Mutations in an antibody against a DUF2605 domain-containing protein

The target is a DUF2605 domain-containing protein from Synechococcales: MNQEADALLESLLDSLLNDFNHWFKRGQELLKACPDSVMPRVEREAMGVRIDEGLKAIIATRALVNATPAAMAISMEAMTPWHQLVIEVWGLAARVSEANAKNSL

The starting antibody Fv is: VH: QVQLVQSGAEVKKPGSSVKVSCKASGGSFKLYAIHWVRQAPGQGLEWMGIIFPLYGNTYYNQRFKGRVTITADESTSTAYMELSSLRSEDTAVYYCARSFLVLIKSTYLDVWGQGTLVTVSS VL: DIVMTQTPLSLSVTPGQPASISCRSSQSLVDSEGDNLLHWYLQKPGQSPQLLIYEASNRFSGVPDRFSGSGSGTDFTLKISRVEAEDVGVYYCMQSYAYPLTFGQGTKLEIK

Co-folded model of the target and the binder:
Amino acid sequence: MNQEADALLESLLDSLLNDFNHWFKRGQELLKACPDSVMPRVEREAMGVRIDEGLKAIIATRALVNATPAAMAISMEAMTPWHQLVIEVWGLAARVSEANAKNSL
Amino acid sequence: QVQLVQSGAEVKKPGSSVKVSCKASGGSFKLYAIHWVRQAPGQGLEWMGIIFPLYGNTYYNQRFKGRVTITADESTSTAYMELSSLRSEDTAVYYCARSFLVLIKSTYLDVWGQGTLVTVSS
Amino acid sequence: DIVMTQTPLSLSVTPGQPASISCRSSQSLVDSEGDNLLHWYLQKPGQSPQLLIYEASNRFSGVPDRFSGSGSGTDFTLKISRVEAEDVGVYYCMQSYAYPLTFGQGTKLEIK
């Protein structure tokens, strides 16, 4: 077992939870300002649900880790759906930005 | 010691593709993200994209629009960058660099490869 | 994209004298926790870039204390209190607040 890797993993967990919370909250704001031409309402609502569930899961993960130290063995691989959702938020931000620039022509 | 060792220089014709490798040693490959950055002769640094090997996710600078593909092979701790439809303006040194597996904080590039010169000439 | 603007683009300094490099971003780089996501790199002649300062003001491991970073929001400064011959190269700022990551144009430091 690599103690350096274990210490890095513990530090990364805290940083990743903070980063996920940040991007999910920015995703919520982005969806509020997103025009139909960029993303239809049904699609925006579905993404909003995924973001809301992600925010709840982050809170639950922190509470679980605080209450039950053994839960600190949560696999970083189990966070793959959250990571994918952040990538989708980055993509949406770029599309909204492009649409806004196009509208000022 | 953590090192990123890149494949050797290449000379390519316009319209072809190049694939540069970046092998990480001395560290936990899954705990880092690998970035690609290029530098045309006498010019500054241009970020091309990122891969998160643990998740397999990528994100690309829109400037390259589908010409860049970044992949990783965790079993060999190696990342790859492929640039297609090469033009003379793609002549540059291509660097790989790493950051921690984070999305905002600690997204600074602490270890860099030695660079790979790609020359595109007719 | 966040535009990073460095000034000056070129700097000639007498050894032992101070140097100062400015970096300005087109939007704030402060995250929700108050940290500035701005980093400084040095590329020595013929070498890869190397990290000097992360998050505006933190010296990376092994970086001499004559290097310091300051600033917040959109305006950042790298200072070298006493320039030495080994400090020659091109200095870049980089933001990691938003993707794509972007660099300043670079500031070439030469010894006079």

The site is helical, and the starting antibody reaches target Asp19, His22 and Trp23 along one stretch and Met76, His83 and Trp90 along another. Numbering runs sequentially along each chain. All structures and outcomes here are computed: a structure prediction model judges each interface, and nothing is measured. Each variant is compared with the parent sequence, the best design so far.

We begin in CDR-H3 with heavy-chain I104L. Ile104 rests against target His22 and Trp23, and its backbone hydrogen-bonds to Asp19. The variant scores far below the parent sequence, and the model cannot place it confidently. Leucine is equally large and similarly hydrophobic, so the branching of the side chain probably matters.

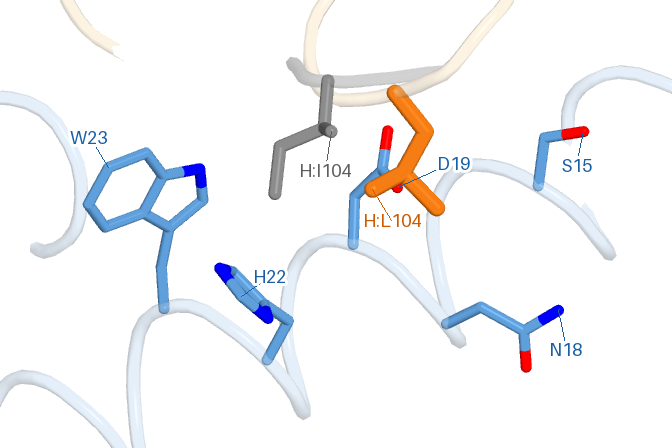
Heavy-chain I104L is overlaid on the earlier pose near target Asp19, His22 and Trp23, with the old side chain gray, the new orange and the target blue. Throughout, dashed lines are the polar contacts of just the one model drawn; a bond that most other predictions lack is treated as absent in the text.

In CDR-H2, heavy-chain N57T replaces an asparagine that hydrogen-bonds to target His83 and touches both it and Ile87. This variant is more likely to bind, by the model, and becomes the parent sequence. Thr57 keeps the hydrogen bond and meets target Gln84 and Ile87, although heavy-chain Leu103 loses some packing. Threonine's compact pairing of hydroxyl and methyl may suit this partly polar patch.

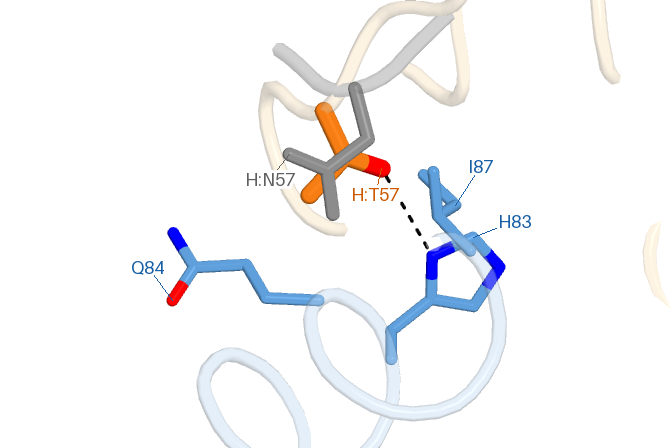
Heavy-chain N57T is shown with target His83, Gln84 and Ile87.

Next, heavy-chain F52R comes with light-chain E33D. Phe52 lies against target His83 and Trp90, while Glu33 has no steady contact. The pair scores far below the parent sequence, with no reliable placement. Putting a charge against those rings may be costly, but this variant cannot separate the mutations.

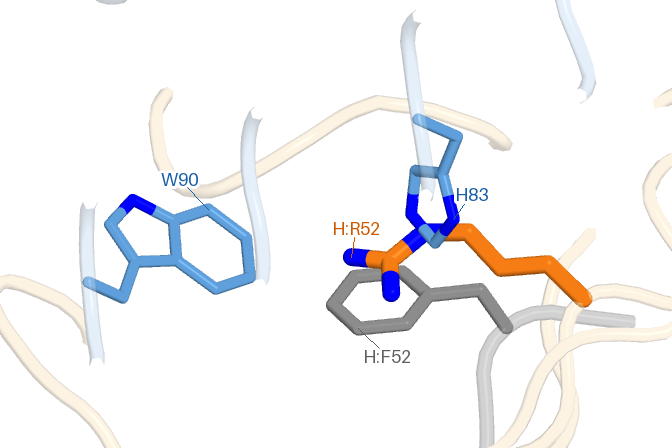
Heavy-chain F52R is shown with target His83 and Trp90.

Heavy-chain F52S changes only that phenylalanine beside target His83 and Trp90. By the model, it is far less likely to bind, and its position is uncertain. Serine is probably too small to cover the two rings.

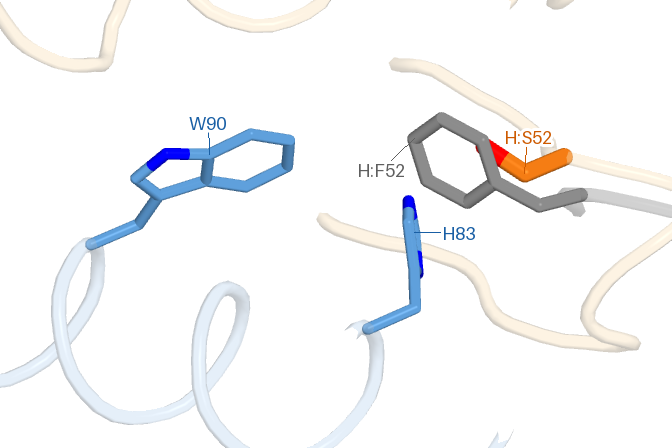
Heavy-chain F52S appears beside target His83 and Trp90.

Heavy-chain F52M offers the same target rings a larger, hydrophobic side chain. It scores far below the parent sequence, again without a trustworthy complex. Greasiness alone seems insufficient, which suggests that the flat aromatic face matters. Phe52 stays.

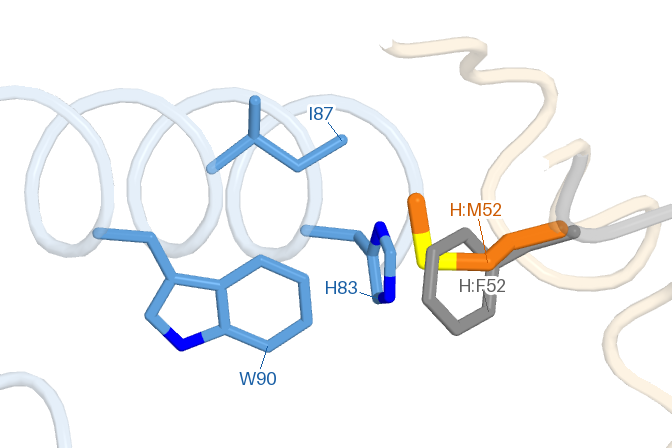
Heavy-chain F52M is overlaid on the earlier pose near target His83, Ile87 and Trp90.

In CDR-L3, light-chain Y99F removes the hydroxyl from a tyrosine touching target Trp90. The variant scores far below the parent sequence and cannot be placed with confidence. The hydroxyl appears important, though the contacts do not explain why.

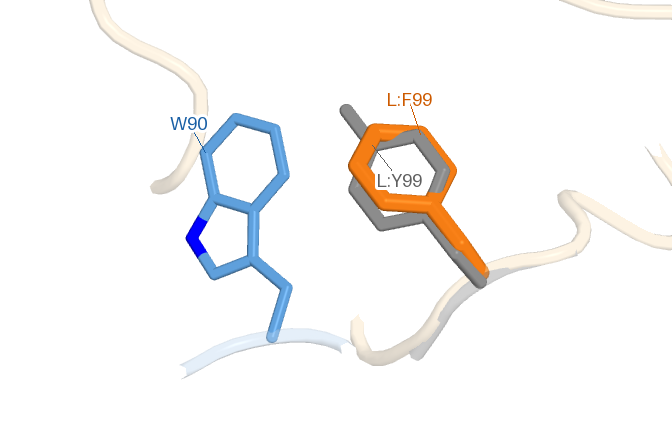
Light-chain Y99F is overlaid on the earlier pose beside target Trp90.

Heavy-chain K105R exchanges a CDR-H3 lysine that has no consistent target partner. It scores above the parent sequence and is kept. Arg105 lies against target His22, plausibly because its flat guanidinium group suits a ring. Elsewhere, light-chain Tyr97 gains a backbone hydrogen bond to target Arg26, heavy-chain Tyr59 reaches target Gly91, and heavy-chain Thr57 leaves target Ile87.

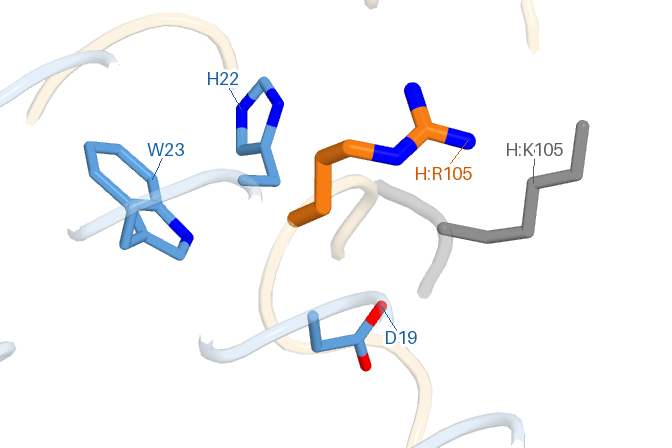
Heavy-chain K105R is shown near target Asp19, His22 and Trp23, with the old binder overlaid on the new pose.

Heavy-chain L101H alters a leucine that now sits against target Leu16. The model rates this variant less likely to bind. His101 only grazes Leu16, and new contacts elsewhere do not compensate. A polar ring is probably a poorer partner for that aliphatic side chain.

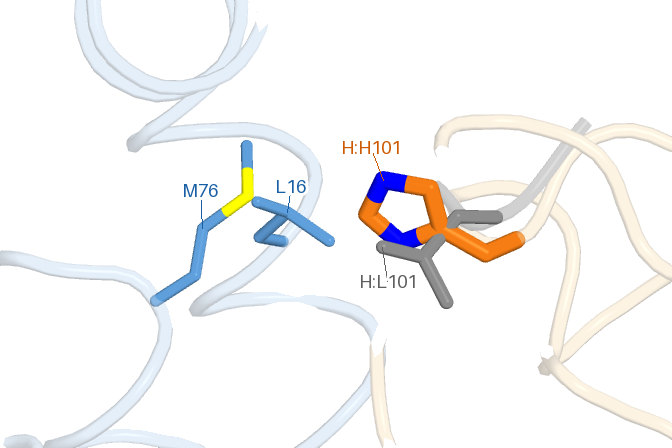
Heavy-chain L101H is shown with target Leu16 and Met76.

Heavy-chain L103Q changes a leucine whose remaining contact is a backbone hydrogen bond to target Asp19. The variant scores above the parent sequence and takes its place. Gln103 only brushes Asp19, but the backbone of heavy-chain Arg105 now bonds to that aspartate, and heavy-chain Ile104 reaches target Phe20 and Val86. The benefit may come from the loop settling differently.

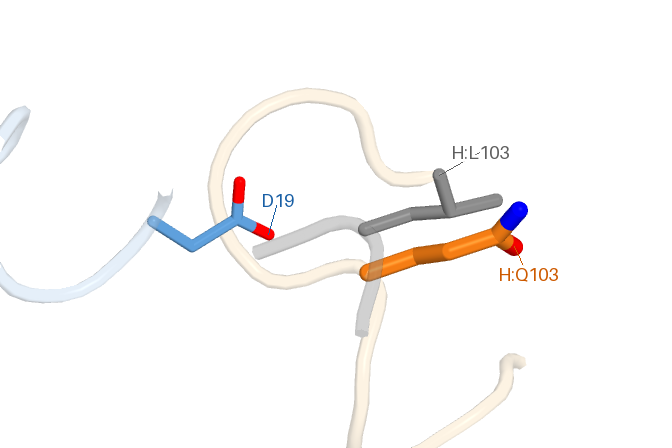
Heavy-chain L103Q appears beside target Asp19.

Heavy-chain T57N restores the original asparagine where threonine hydrogen-bonds to target His83 and touches Gln84. It scores far below the parent sequence. Asn57 touches target Ile87 but makes no bond to His83, and heavy-chain Leu54 loses target Glu77. Threonine seems to seat this loop better, and it stays.

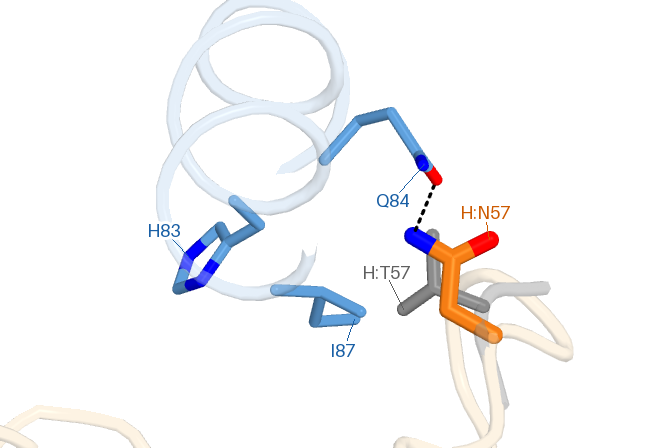
Heavy-chain T57N is shown with target His83, Gln84 and Ile87.

Light-chain Y99I puts a branched aliphatic residue in place of the tyrosine against target Trp90. This variant is far less likely to bind, by the model, which finds no dependable arrangement. Together with the phenylalanine result, this suggests that hydrophobic bulk cannot stand in for the whole tyrosine.

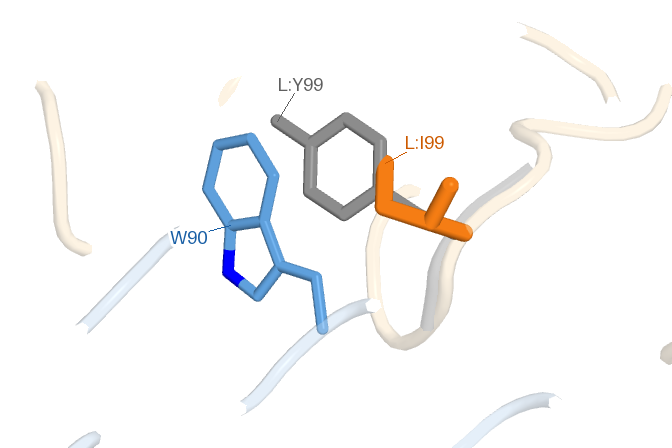
Light-chain Y99I is overlaid on the earlier pose beside target Trp90.

Now take heavy-chain L54K and Y55R together. Leu54 touches target Met76 and Glu77, and Tyr55 covers target Met79, Thr80 and His83. The variant scores far below the parent sequence, and its placement is unreliable. Two positive charges probably suit this methionine-rich surface poorly, despite the nearby glutamate, though neither mutation can be blamed alone.

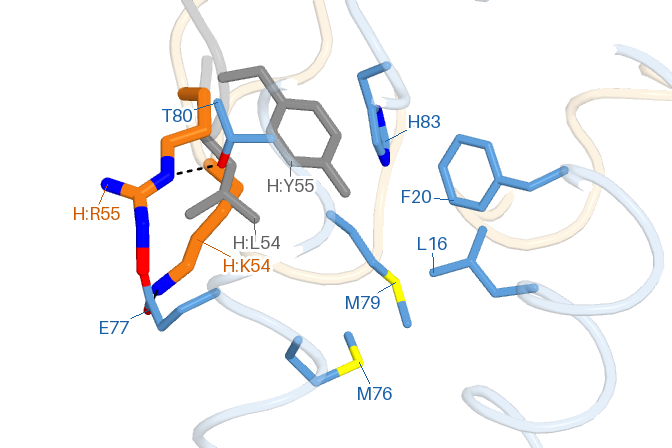
Heavy-chain L54K and Y55R are shown with target Met76, Glu77, Met79, Thr80 and His83.

Heavy-chain Y55W enlarges the ring lying over target Met79, Thr80 and His83. It is more likely to bind, by the model, and is carried forward. Trp55 retains those contacts, extends to target Leu16 and Phe20, and hydrogen-bonds to the backbone of Met76. The indole likely helps by bridging both stretches of the site while donating a hydrogen bond.

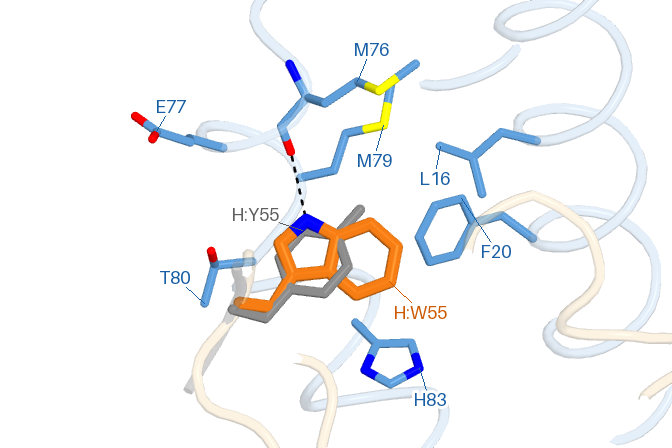
Heavy-chain Y55W is shown with target Leu16, Phe20, Met76, Met79, Thr80 and His83.

Heavy-chain V102S and Q103R come as a pair. Val102 touches target Leu12 and bonds through its backbone to Ser15, while Gln103 grazes target Asp19. The pair scores above the parent sequence, and both are kept. Ser102 holds the backbone bond but loses Leu12, and Arg103 still only skims Asp19. Heavy-chain Ile104 shifts its packing from target Trp23 to Trp90. Loop adjustment or charge attraction may help, but neither mutation is isolated.

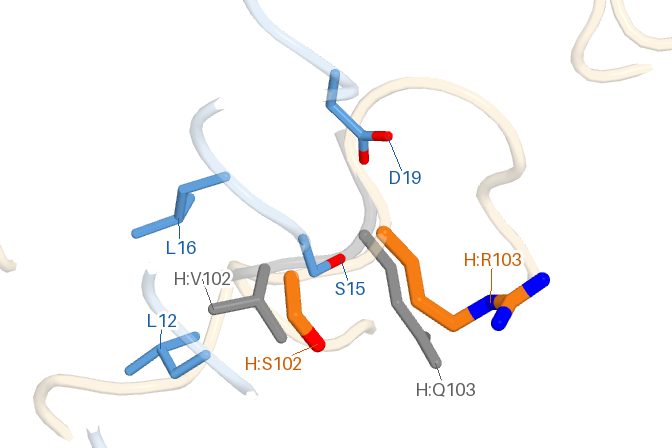
Heavy-chain V102S and Q103R are shown with target Leu12, Ser15, Leu16 and Asp19.

Heavy-chain I104Y replaces an isoleucine that now touches target Asp19 and Trp90, with backbone hydrogen bonds to Asp19 and Trp23. It scores far below the parent sequence. Yet Tyr104 keeps these interactions, adds packing with target Phe20, Trp23, His83 and Val86, and hydrogen-bonds to His83, while heavy-chain Thr57 loses target Gln84. The contacts do not explain so large a drop. As with leucine, departing from isoleucine's shape may disturb the fit.

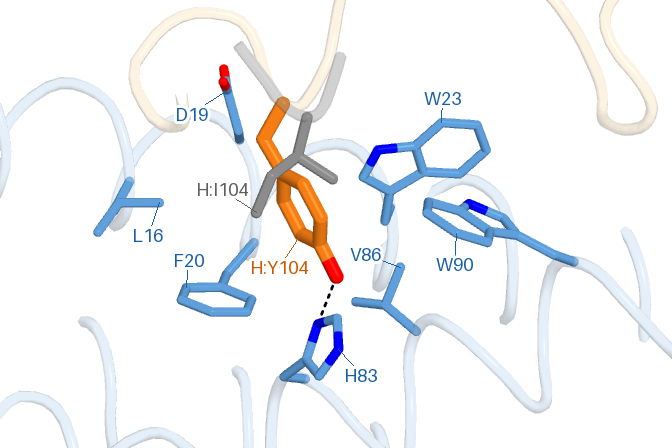
Heavy-chain I104Y is shown with target Asp19, Phe20, Trp23, His83, Val86 and Trp90.

The best design overall carries heavy-chain Y55W, N57T, V102S, L103R and K105R, with the light chain unchanged. It scores far above the start, and its predicted interface is confident.

Its sequence is: VH: QVQLVQSGAEVKKPGSSVKVSCKASGGSFKLYAIHWVRQAPGQGLEWMGIIFPLWGTTYYNQRFKGRVTITADESTSTAYMELSSLRSEDTAVYYCARSFLSRIRSTYLDVWGQGTLVTVSS VL: DIVMTQTPLSLSVTPGQPASISCRSSQSLVDSEGDNLLHWYLQKPGQSPQLLIYEASNRFSGVPDRFSGSGSGTDFTLKISRVEAEDVGVYYCMQSYAYPLTFGQGTKLEIK

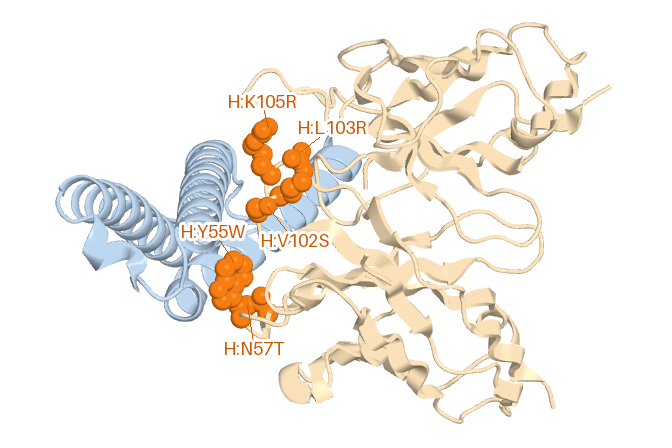
The final complex shows the target in pale blue and the binder in pale orange, with side chains that differ from the start as orange spheres.

So what does this target want? The predictions favor aromatic residues around target His83 and Trp90: phenylalanine at heavy-chain 52, tyrosine at light-chain 99, and tryptophan at heavy-chain 55, reaching across to target Leu16 and Phe20. Beside them, they favor threonine at heavy-chain 57, hydrogen-bonded to target His83.

In CDR-H3, they favor hydrophobic Leu101, beta-branched Ile104, and Arg105 against target His22, with the loop's backbone bonded to target Ser15, Asp19 and Trp23. Heavy-chain positions 102 and 103 accept polar side chains. The predictions argue against removing the ring at heavy-chain 52, making 54 and 55 both positive, or putting histidine at 101. At heavy-chain Ile104 and light-chain Tyr99, even the close substitutes tried are predicted to make binding far less likely.